The binder covered a patch of a general stress protein from Bacteroidota where a helix presents proline, isoleucine, methionine and tryptophan side chains. Arginines, histidines and serines, many of them on neighboring loops, surround this nonpolar stretch.

Target sequence: MNWKSLDNSNILEEVSNLSFEHPVVIFKHSTRCPISHMALSWFERSWSQEEMGVVEPYYLDLIQYRPVSNRVAEVFGVHHESPQLLLIDKGECTYHSSHSNISYKELKKQLGME

Starting binder: SEEAIEKLERLLERAAREIRRLAKEKDDEDLRDMLKSYPSLRKVVARLKKEGTKEAEREAKQLQKEFKKSHKELIKEARAQ

The two are predicted to dock like this:
């Protein structure tokens, strides 16, 4: 997987704008949390670049960049959880999941890919 | 077979208690935040236990190994604060 880093608030505006061209995925990861590590590992192992095509995956280290993580919740109106996956489409969060419920298969379903 | 799933279940219960104690002792917001994720993993383990298949047992063994390592590192770091 080729993650793009979401490490400052200016990038969040770029993510919102980009989401009008392609769906964007944000993965909020806690580097201290065992469950977050396992969820990230499951998600990364499941990711198929062929299936996802132009979908842009962004990685947010929510421990190192807490202010950016707070802005994600504010901008998209989604209560913070750790870990958390957000699907951004046309400037809005259209789907989110958290903790051990984070699933690549479910993300594909939300994208209409089955 | 069910032994691995039961071990994982007990590990998660102990881990949650340890994190809860340290979160209070250190007044650590990140530990409190991550504790919120534990019910979801316990539900996964409960489903594996109900399934009772060889695949569920293999998944439980893999989860136990990965979780135990990560939890040990977390506790070591948290206690060193």
């Amino acid at each position: 997987m080729n993650w793009k880093s979401l490490d400052n608030s200016n990038i969040l505006e770029e993510v919102s704008n980009l989401s009008f061209e392609h769906p964007v995925v944000i993965f909020k990861h806690s580097t201290r949390c065992p469950i977050s590590h396992m969820a990230l590992s499951w998600f990364e192992r499941s990711w198929s670049q062929e299936e996802m095509g132009v979908v842009e995956p962004y990685y947010l280290d929510l421990i190192q960049y807490r202010p950016v993580s707070n802005r994600v919740a504010e901008v998209f109106g989604v209560h913070h959880e750790s870990p958390q996956l957000l699907l951004i489409d046309k400037g809005e969060c259209t789907y989110h999941s958290s903790h051990s419920n984070i699933s690549y298969k479910e993300l594909k379903k939300q994208l209409g890919m089955e | 077979s069910e032994e691995a799933i039961e071990k994982l279940e007990r590990l998660l219960e102990r881990a949650a208690r340890e994190i809860r104690r340290l979160a209070k002792e250190k007044d650590d917001e990140d530990l409190r935040d991550m504790l919120k994720s534990y019910p979801s993993l316990r539900k996964v383990v409960a489903r594996l236990k109900k399934e009772g298949t060889k695949e569920a047992e293999r998944e439980a063994k893999q989860l136990q190994k990965e979780f135990k390592k990560s939890h040990k590192e977390l506790i070591k770091e948290a206690r060193a604060q």

All structures and binding effects described here were computed, not measured. Each variant was built on the incumbent, the best design so far, and compared with it.

## Variant 1: R14D/M34Q

The binder's Arg14 had no lasting target contact, while its Met34 rested on the target's Arg32 and Cys33. Mutating both gave a predicted loss. Gln34 hydrogen-bonded to the Arg32 backbone, but the binder's Asp30 and Asp33 lost their links to target Arg66 and His80, respectively. Asp14 made no steady contact, and either mutation could have been responsible.

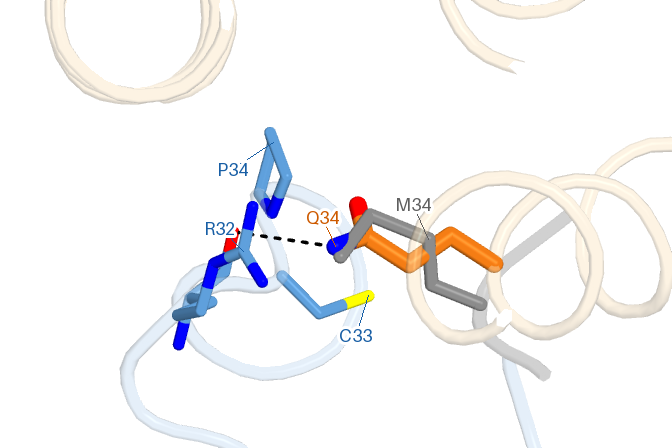
M34Q beside target Arg32, Cys33 and Pro34, with the old side chain gray, the new one orange and target residues blue. These views use one predicted model apiece and draw its polar contacts as dashes; the text goes by what most predictions agree on, which may be fewer bonds.

## Variant 2: M34Q/H71Y/L74Q

Here M34Q was joined by mutations at binder His71, which grazed target Pro34, and Leu74, which lay against Arg32 and Pro34. The modelled interaction got weaker. Tyr71 packed on Pro34 and both glutamines bonded to the Arg32 backbone, but binder Asp28 lost its salt bridge to that arginine, perhaps outweighing the additions.

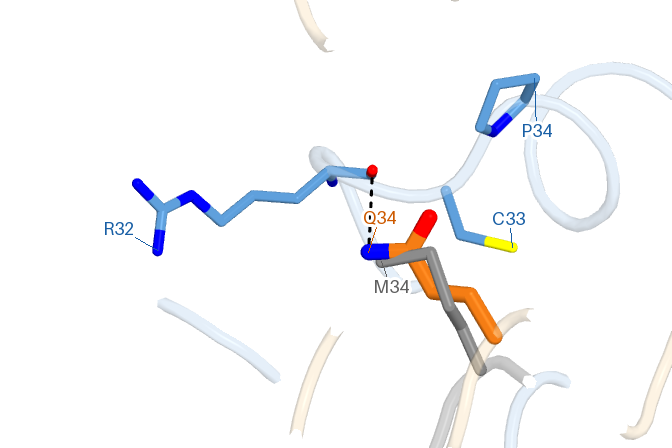
M34Q with target Arg32, Cys33 and Pro34.

## Variant 3: S37A/K54P/E59R

Binder Ser37 sat against target Ile35 and His99; Lys54 and Glu59 had no steady partners. This variant was more likely to bind, by the model, and became the incumbent. Ala37 kept the same neighbors, while Pro54 and Arg59 made no lasting contact. Alanine favors helices and may suit Ile35 better than a hydroxyl does, though its contribution was not isolated.

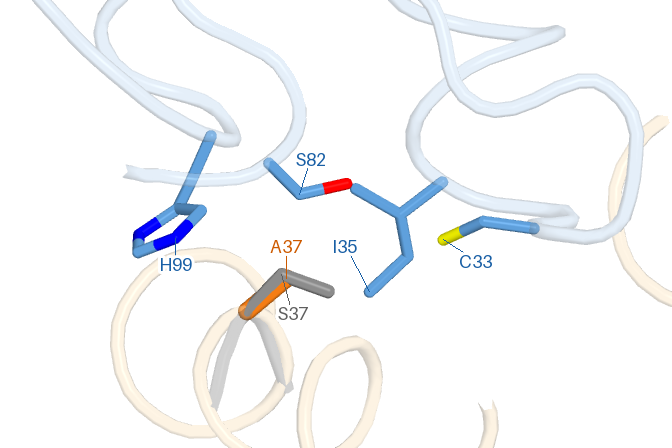
S37A amid target Cys33, Ile35, Ser82 and His99.

## Variant 4: D33E

The binder's Asp33 hydrogen-bonded to target His80. Lengthening it by one methylene produced a predicted gain, and the mutation was carried forward. Glu33 kept that bond and also touched target Ser82, suggesting that the extra reach fitted the acid better into this polar site.

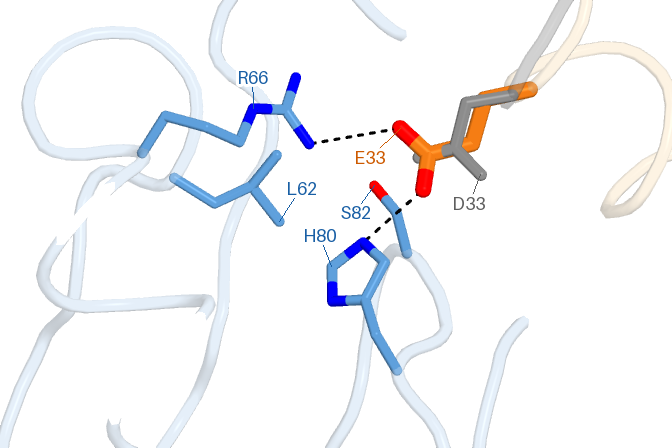
D33E with target Leu62, Arg66, His80 and Ser82.

## Variant 5: A37L

Binder Ala37, nestled against target Ile35 and His99, became leucine. The predicted loss was large. Leucine met the same residues, but binder Glu33 left target Ser82, and binder Ser40 lost its bond to the Ser100 backbone. The extra bulk probably wedged the binder's second helix away from the target.

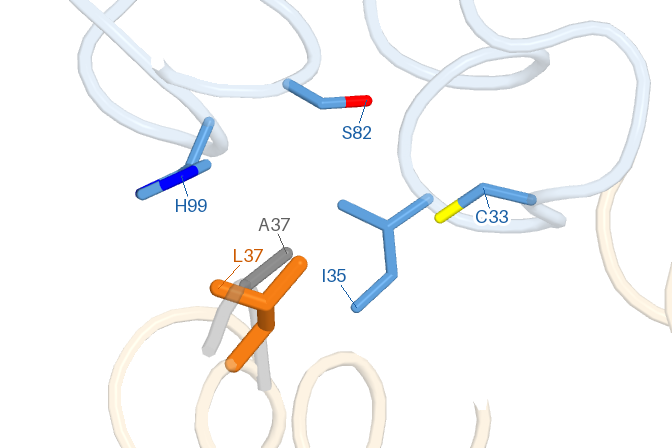
A37L amid target Cys33, Ile35, Ser82 and His99.

## Variant 6: E33G

Glycine replaced binder Glu33, the partner of target His80 and Ser82. By the model, binding became far less likely. Gly33 held neither contact, and its flexibility may also have loosened the helix.

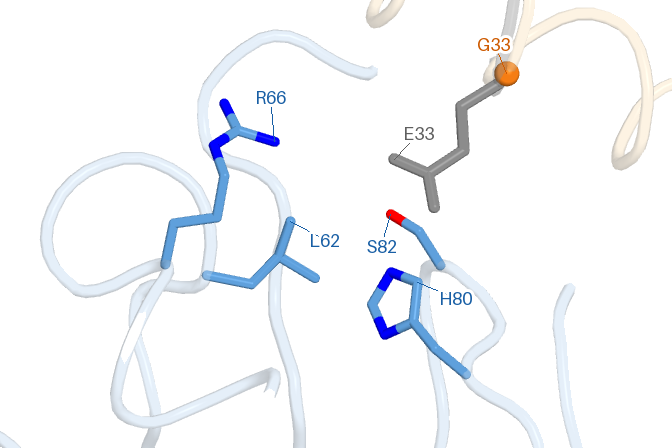
E33G with target Leu62, Arg66, His80 and Ser82.

## Variant 7: A37Y/S70F/L74W

Aromatics replaced binder Ala37, which touched target Ile35 and His99, and Ser70 and Leu74, which both touched Pro34. The modelled interaction got much weaker. The binder docked differently, with Tyr37 on target His37 and Met38, Phe70 near Ile35 and His99, and Trp74 on Met38 and Trp42. The original arrangement apparently could not house all these rings.

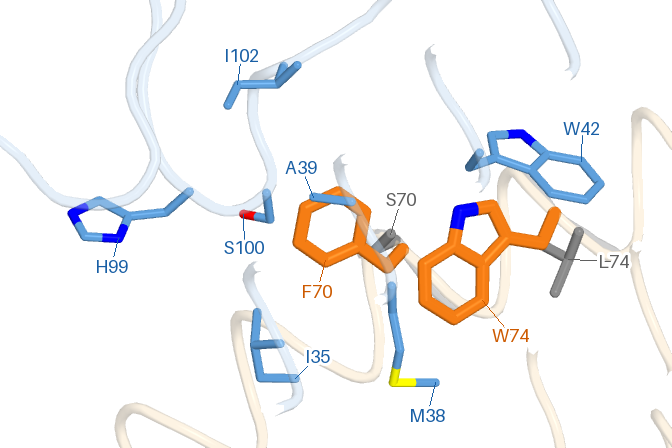
S70F and L74W, with the old binder laid onto the new pose, near target Ile35, Met38, Trp42 and His99.

## Variant 8: E77D

Binder Glu77 formed a salt bridge with target Arg32. Shortening it left predicted binding about the same, and the incumbent stayed. Asp77 no longer held the arginine, so this bridge seemed dispensable, perhaps because binder Asp28 and Asp30 already paired with it.

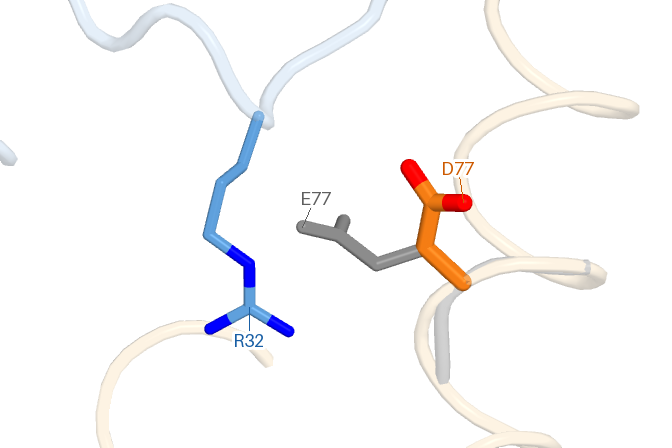
E77D and target Arg32.

## Variant 9: L41F/E66A/S70G

Binder Leu41 lay on target Ile35 and Met38, Glu66 paired with Arg45, and Ser70 touched Pro34. A large predicted loss followed their replacement. Phe41 spread to target Ala39, His99 and Ser100, but Ala66 traded the salt bridge for contact with His37 and Met38, and Gly70 only skimmed the surface. The missing charge and a helix-weakening glycine were both plausible causes.

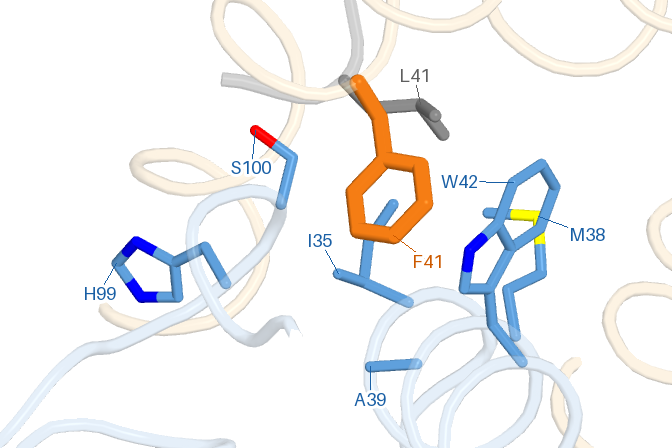
L41F among target Ile35, Met38, Ala39, Trp42, His99 and Ser100.

## Variant 10: K36D/L41F/Q81M

L41F returned alongside mutations at binder Lys36 and Gln81, which brushed target His99 and Arg32, respectively. The modelled interaction hardly changed, and nothing was kept. Phe41 covered Ile35 and Met38 as leucine had, while the other two stayed marginal. This pointed toward E66A or S70G as the trouble in the previous variant.

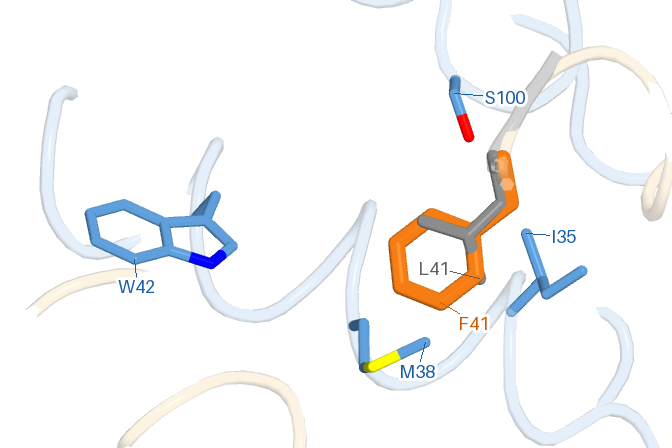
L41F with target Ile35, Met38, Trp42 and Ser100.

## Variant 11: L63I/S70L

The binder's Leu63 packed against target Met38 and Trp42, and its Ser70 against Pro34. The modelled interaction got stronger, making this the new incumbent. Binder Ile63 kept only Trp42, while Leu70 reached both Pro34 and His37, and binder Glu66 settled against Met38 as Leu41 left it. Leucine plausibly covered the target's rings better than serine, although the two mutations were not separated.

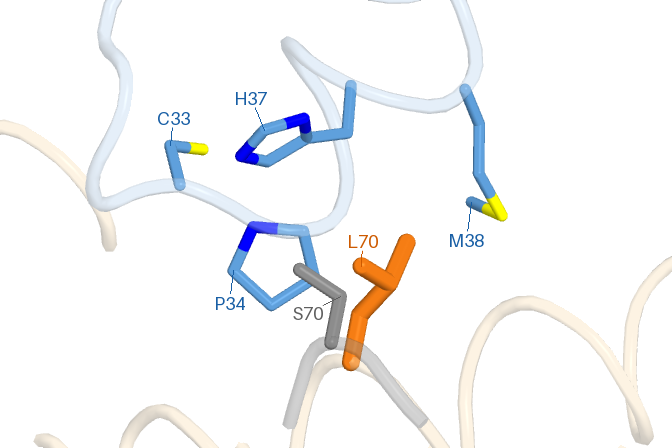
S70L against target Cys33, Pro34, His37 and Met38.

## Variant 12: M34Q/K36P/L74Q

Binder Met34 contacted target Arg32 and Cys33, Lys36 grazed His99, and Leu74 rested on Pro34. The mutations brought neither a predicted gain nor a loss, and were dropped. Both glutamines again bonded to the Arg32 backbone, and binder Pro36 stayed peripheral. Glutamine thus seemed tolerable at 34 and 74 in this background, with no net advantage.

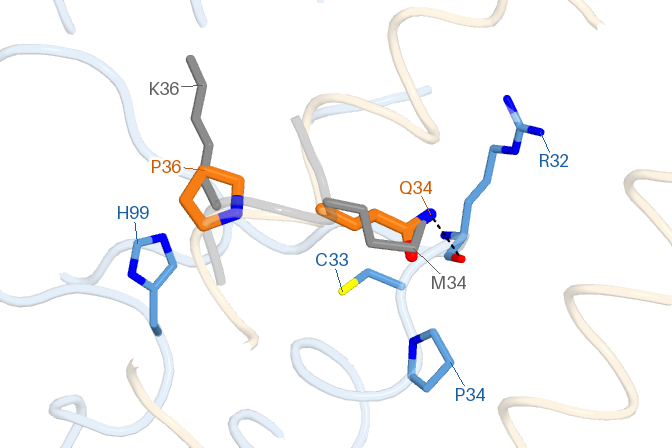
M34Q and K36P with target Arg32, Cys33, Pro34 and His99.

## Variant 13: L41I/F67Y

Binder Leu41 touched target Ile35, and Phe67 lay across Pro34 and Met38. The variant was less likely to bind, by the model. Both replacements kept the same partners, so the contacts offered no explanation. A hydroxyl in nonpolar surroundings or isoleucine's different branching might have been the cost.

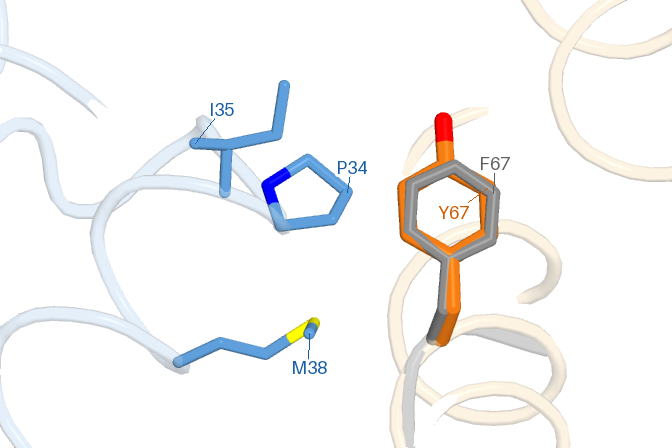
F67Y over target Pro34, Ile35 and Met38.

## Variant 14: R59H/F67L/E77N

In the incumbent, binder Arg59 leaned on target Trp42, Phe67 covered Pro34 and Met38, and Glu77 had no steady partner. Changing all three caused a large predicted loss. No reliable bound arrangement emerged, so new contacts could not be read. Losing the central phenyl ring was one possible cause.

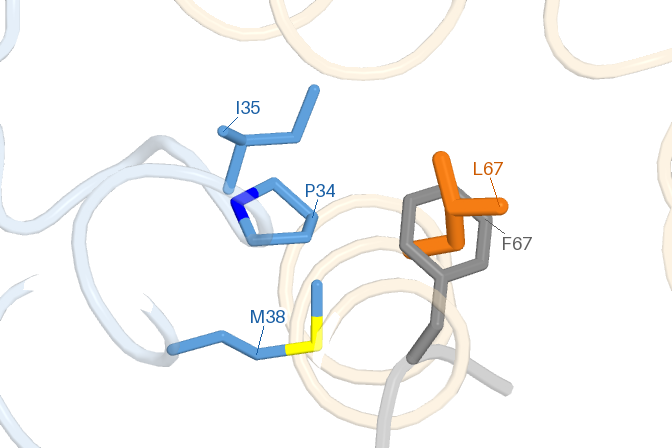
F67L, with the variant laid onto the earlier design's pose, near target Pro34, Ile35 and Met38.

## Variant 15: Y38R/L41Y

Binder Tyr38 and Leu41 both pressed on target Ile35. With these mutations, the modelled interaction got far weaker. Tyr41 touched Ile35 and Met38, but binder Arg38 made no lasting contact. Since a ring had been tolerated at 41, suspicion fell on the loss of Tyr38 or on the new hydroxyl.

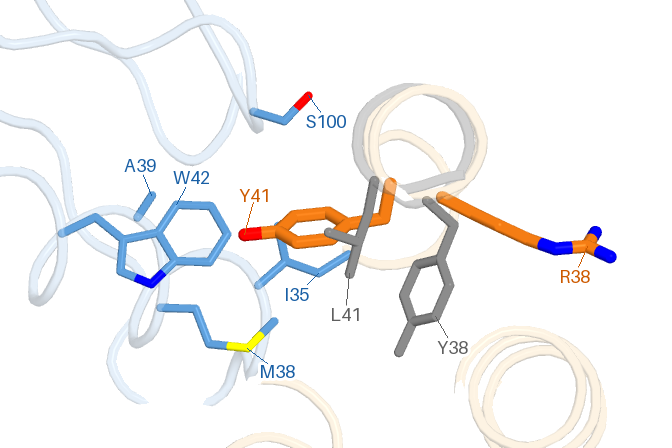
L41Y and Y38R near target Ile35, Met38, Ala39, Trp42 and Ser100.

## Variant 16: H71Y/E77D

Binder His71 only brushed target Pro34, and Glu77 lacked a steady contact. Binding was about as likely as before, by the model, so the incumbent remained. Tyr71 and Asp77 were just as uninvolved, consistent with positions on the fringe.

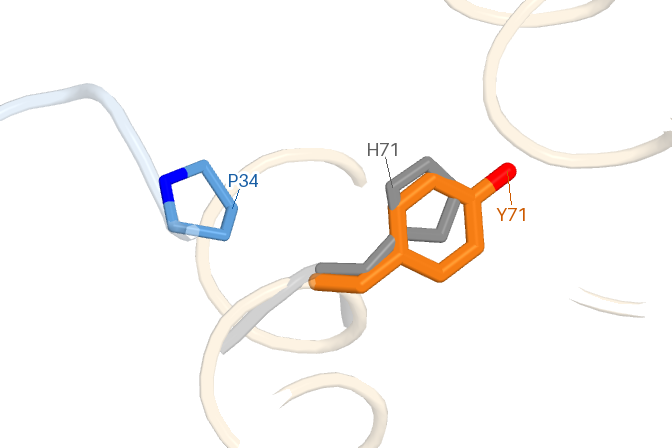
H71Y beside target Pro34.

## Variant 17: D28N/M34L

Binder Asp28 made a salt bridge to target Arg32, and Met34 packed on Arg32 and Cys33. The result was a large predicted loss. Leu34 kept both neighbors, but neutral Asn28 scarcely met the arginine, and binder Asp30 stopped packing against it. Removing the charge was the likelier cause, though leucine's shape could have contributed.

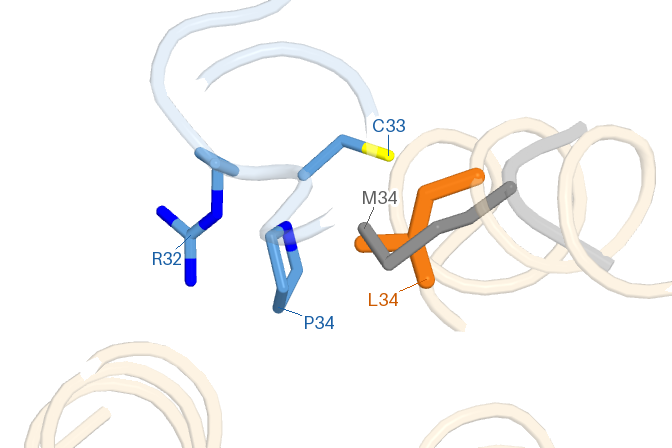
M34L with target Arg32, Cys33 and Pro34.

## Variant 18: E33D/A78W

Binder Glu33 engaged target Arg66, His80 and Ser82, while Ala78 grazed Arg32. This pair was much less likely to bind, by the model. Asp33 retained those partners and Trp78 found none, but the binder shifted, bringing its first helix onto the target and breaking the Asp28 bridge to Arg32. The shorter acid and the bulky ring may both have mattered.

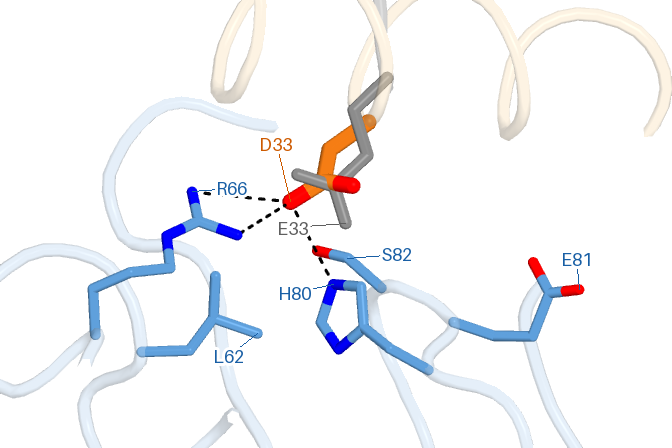
E33D with target Leu62, Arg66, His80, Glu81 and Ser82.

## Variant 19: A78L

Binder Ala78, in faint contact with target Arg32, became leucine. The predicted loss was large, and the model could not place the binder with confidence. Together with the tryptophan variant, this suggested little room at 78, whether against the target or within the binder's own fold.

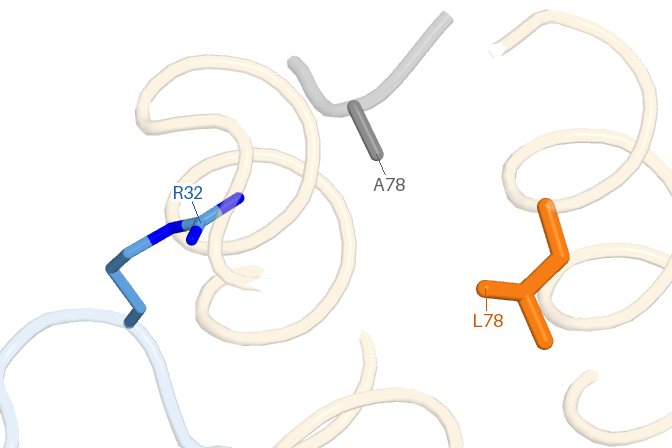
A78L, with the variant laid onto the earlier design's pose, beside target Arg32.

## What this target wants

The best design was variant 11, carrying D33E/S37A/K54P/E59R/L63I/S70L. It had a confidently modelled interface and a large predicted gain over the start.

Final binder: SEEAIEKLERLLERAAREIRRLAKEKDDEDLREMLKAYPSLRKVVARLKKEGTPEAERRAKQIQKEFKKLHKELIKEARAQ

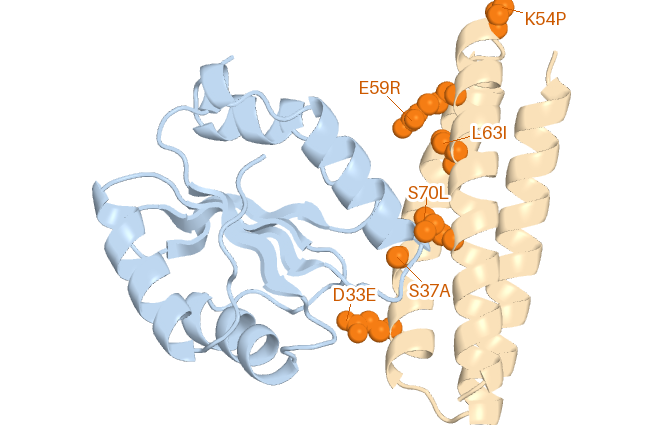
The final complex, with the target pale blue, the binder pale orange and side chains that differ from the start as orange spheres.

The predictions favored acids facing the target's polar rim: binder Asp28 and Asp30 at Arg32, Glu33 at Arg66, His80 and Ser82, and Glu66 at Arg45. Binder Ser40 added hydrogen bonds to target Ser100. Across the nonpolar center, they favored binder Tyr38 and Leu41 on target Ile35, Phe67 on Pro34 and Met38, Leu70 on Pro34 and His37, and Ile63 on Trp42, with a small alanine at binder position 37.

The clearest things to avoid, each shown by a single mutation, were leucine at binder positions 37 or 78 and glycine at 33. Neutralizing Asp28 or Glu66, or replacing Tyr38 or Phe67, also accompanied predicted losses, though always alongside other mutations. Binder positions 36, 71, 77 and 81 appeared more forgiving.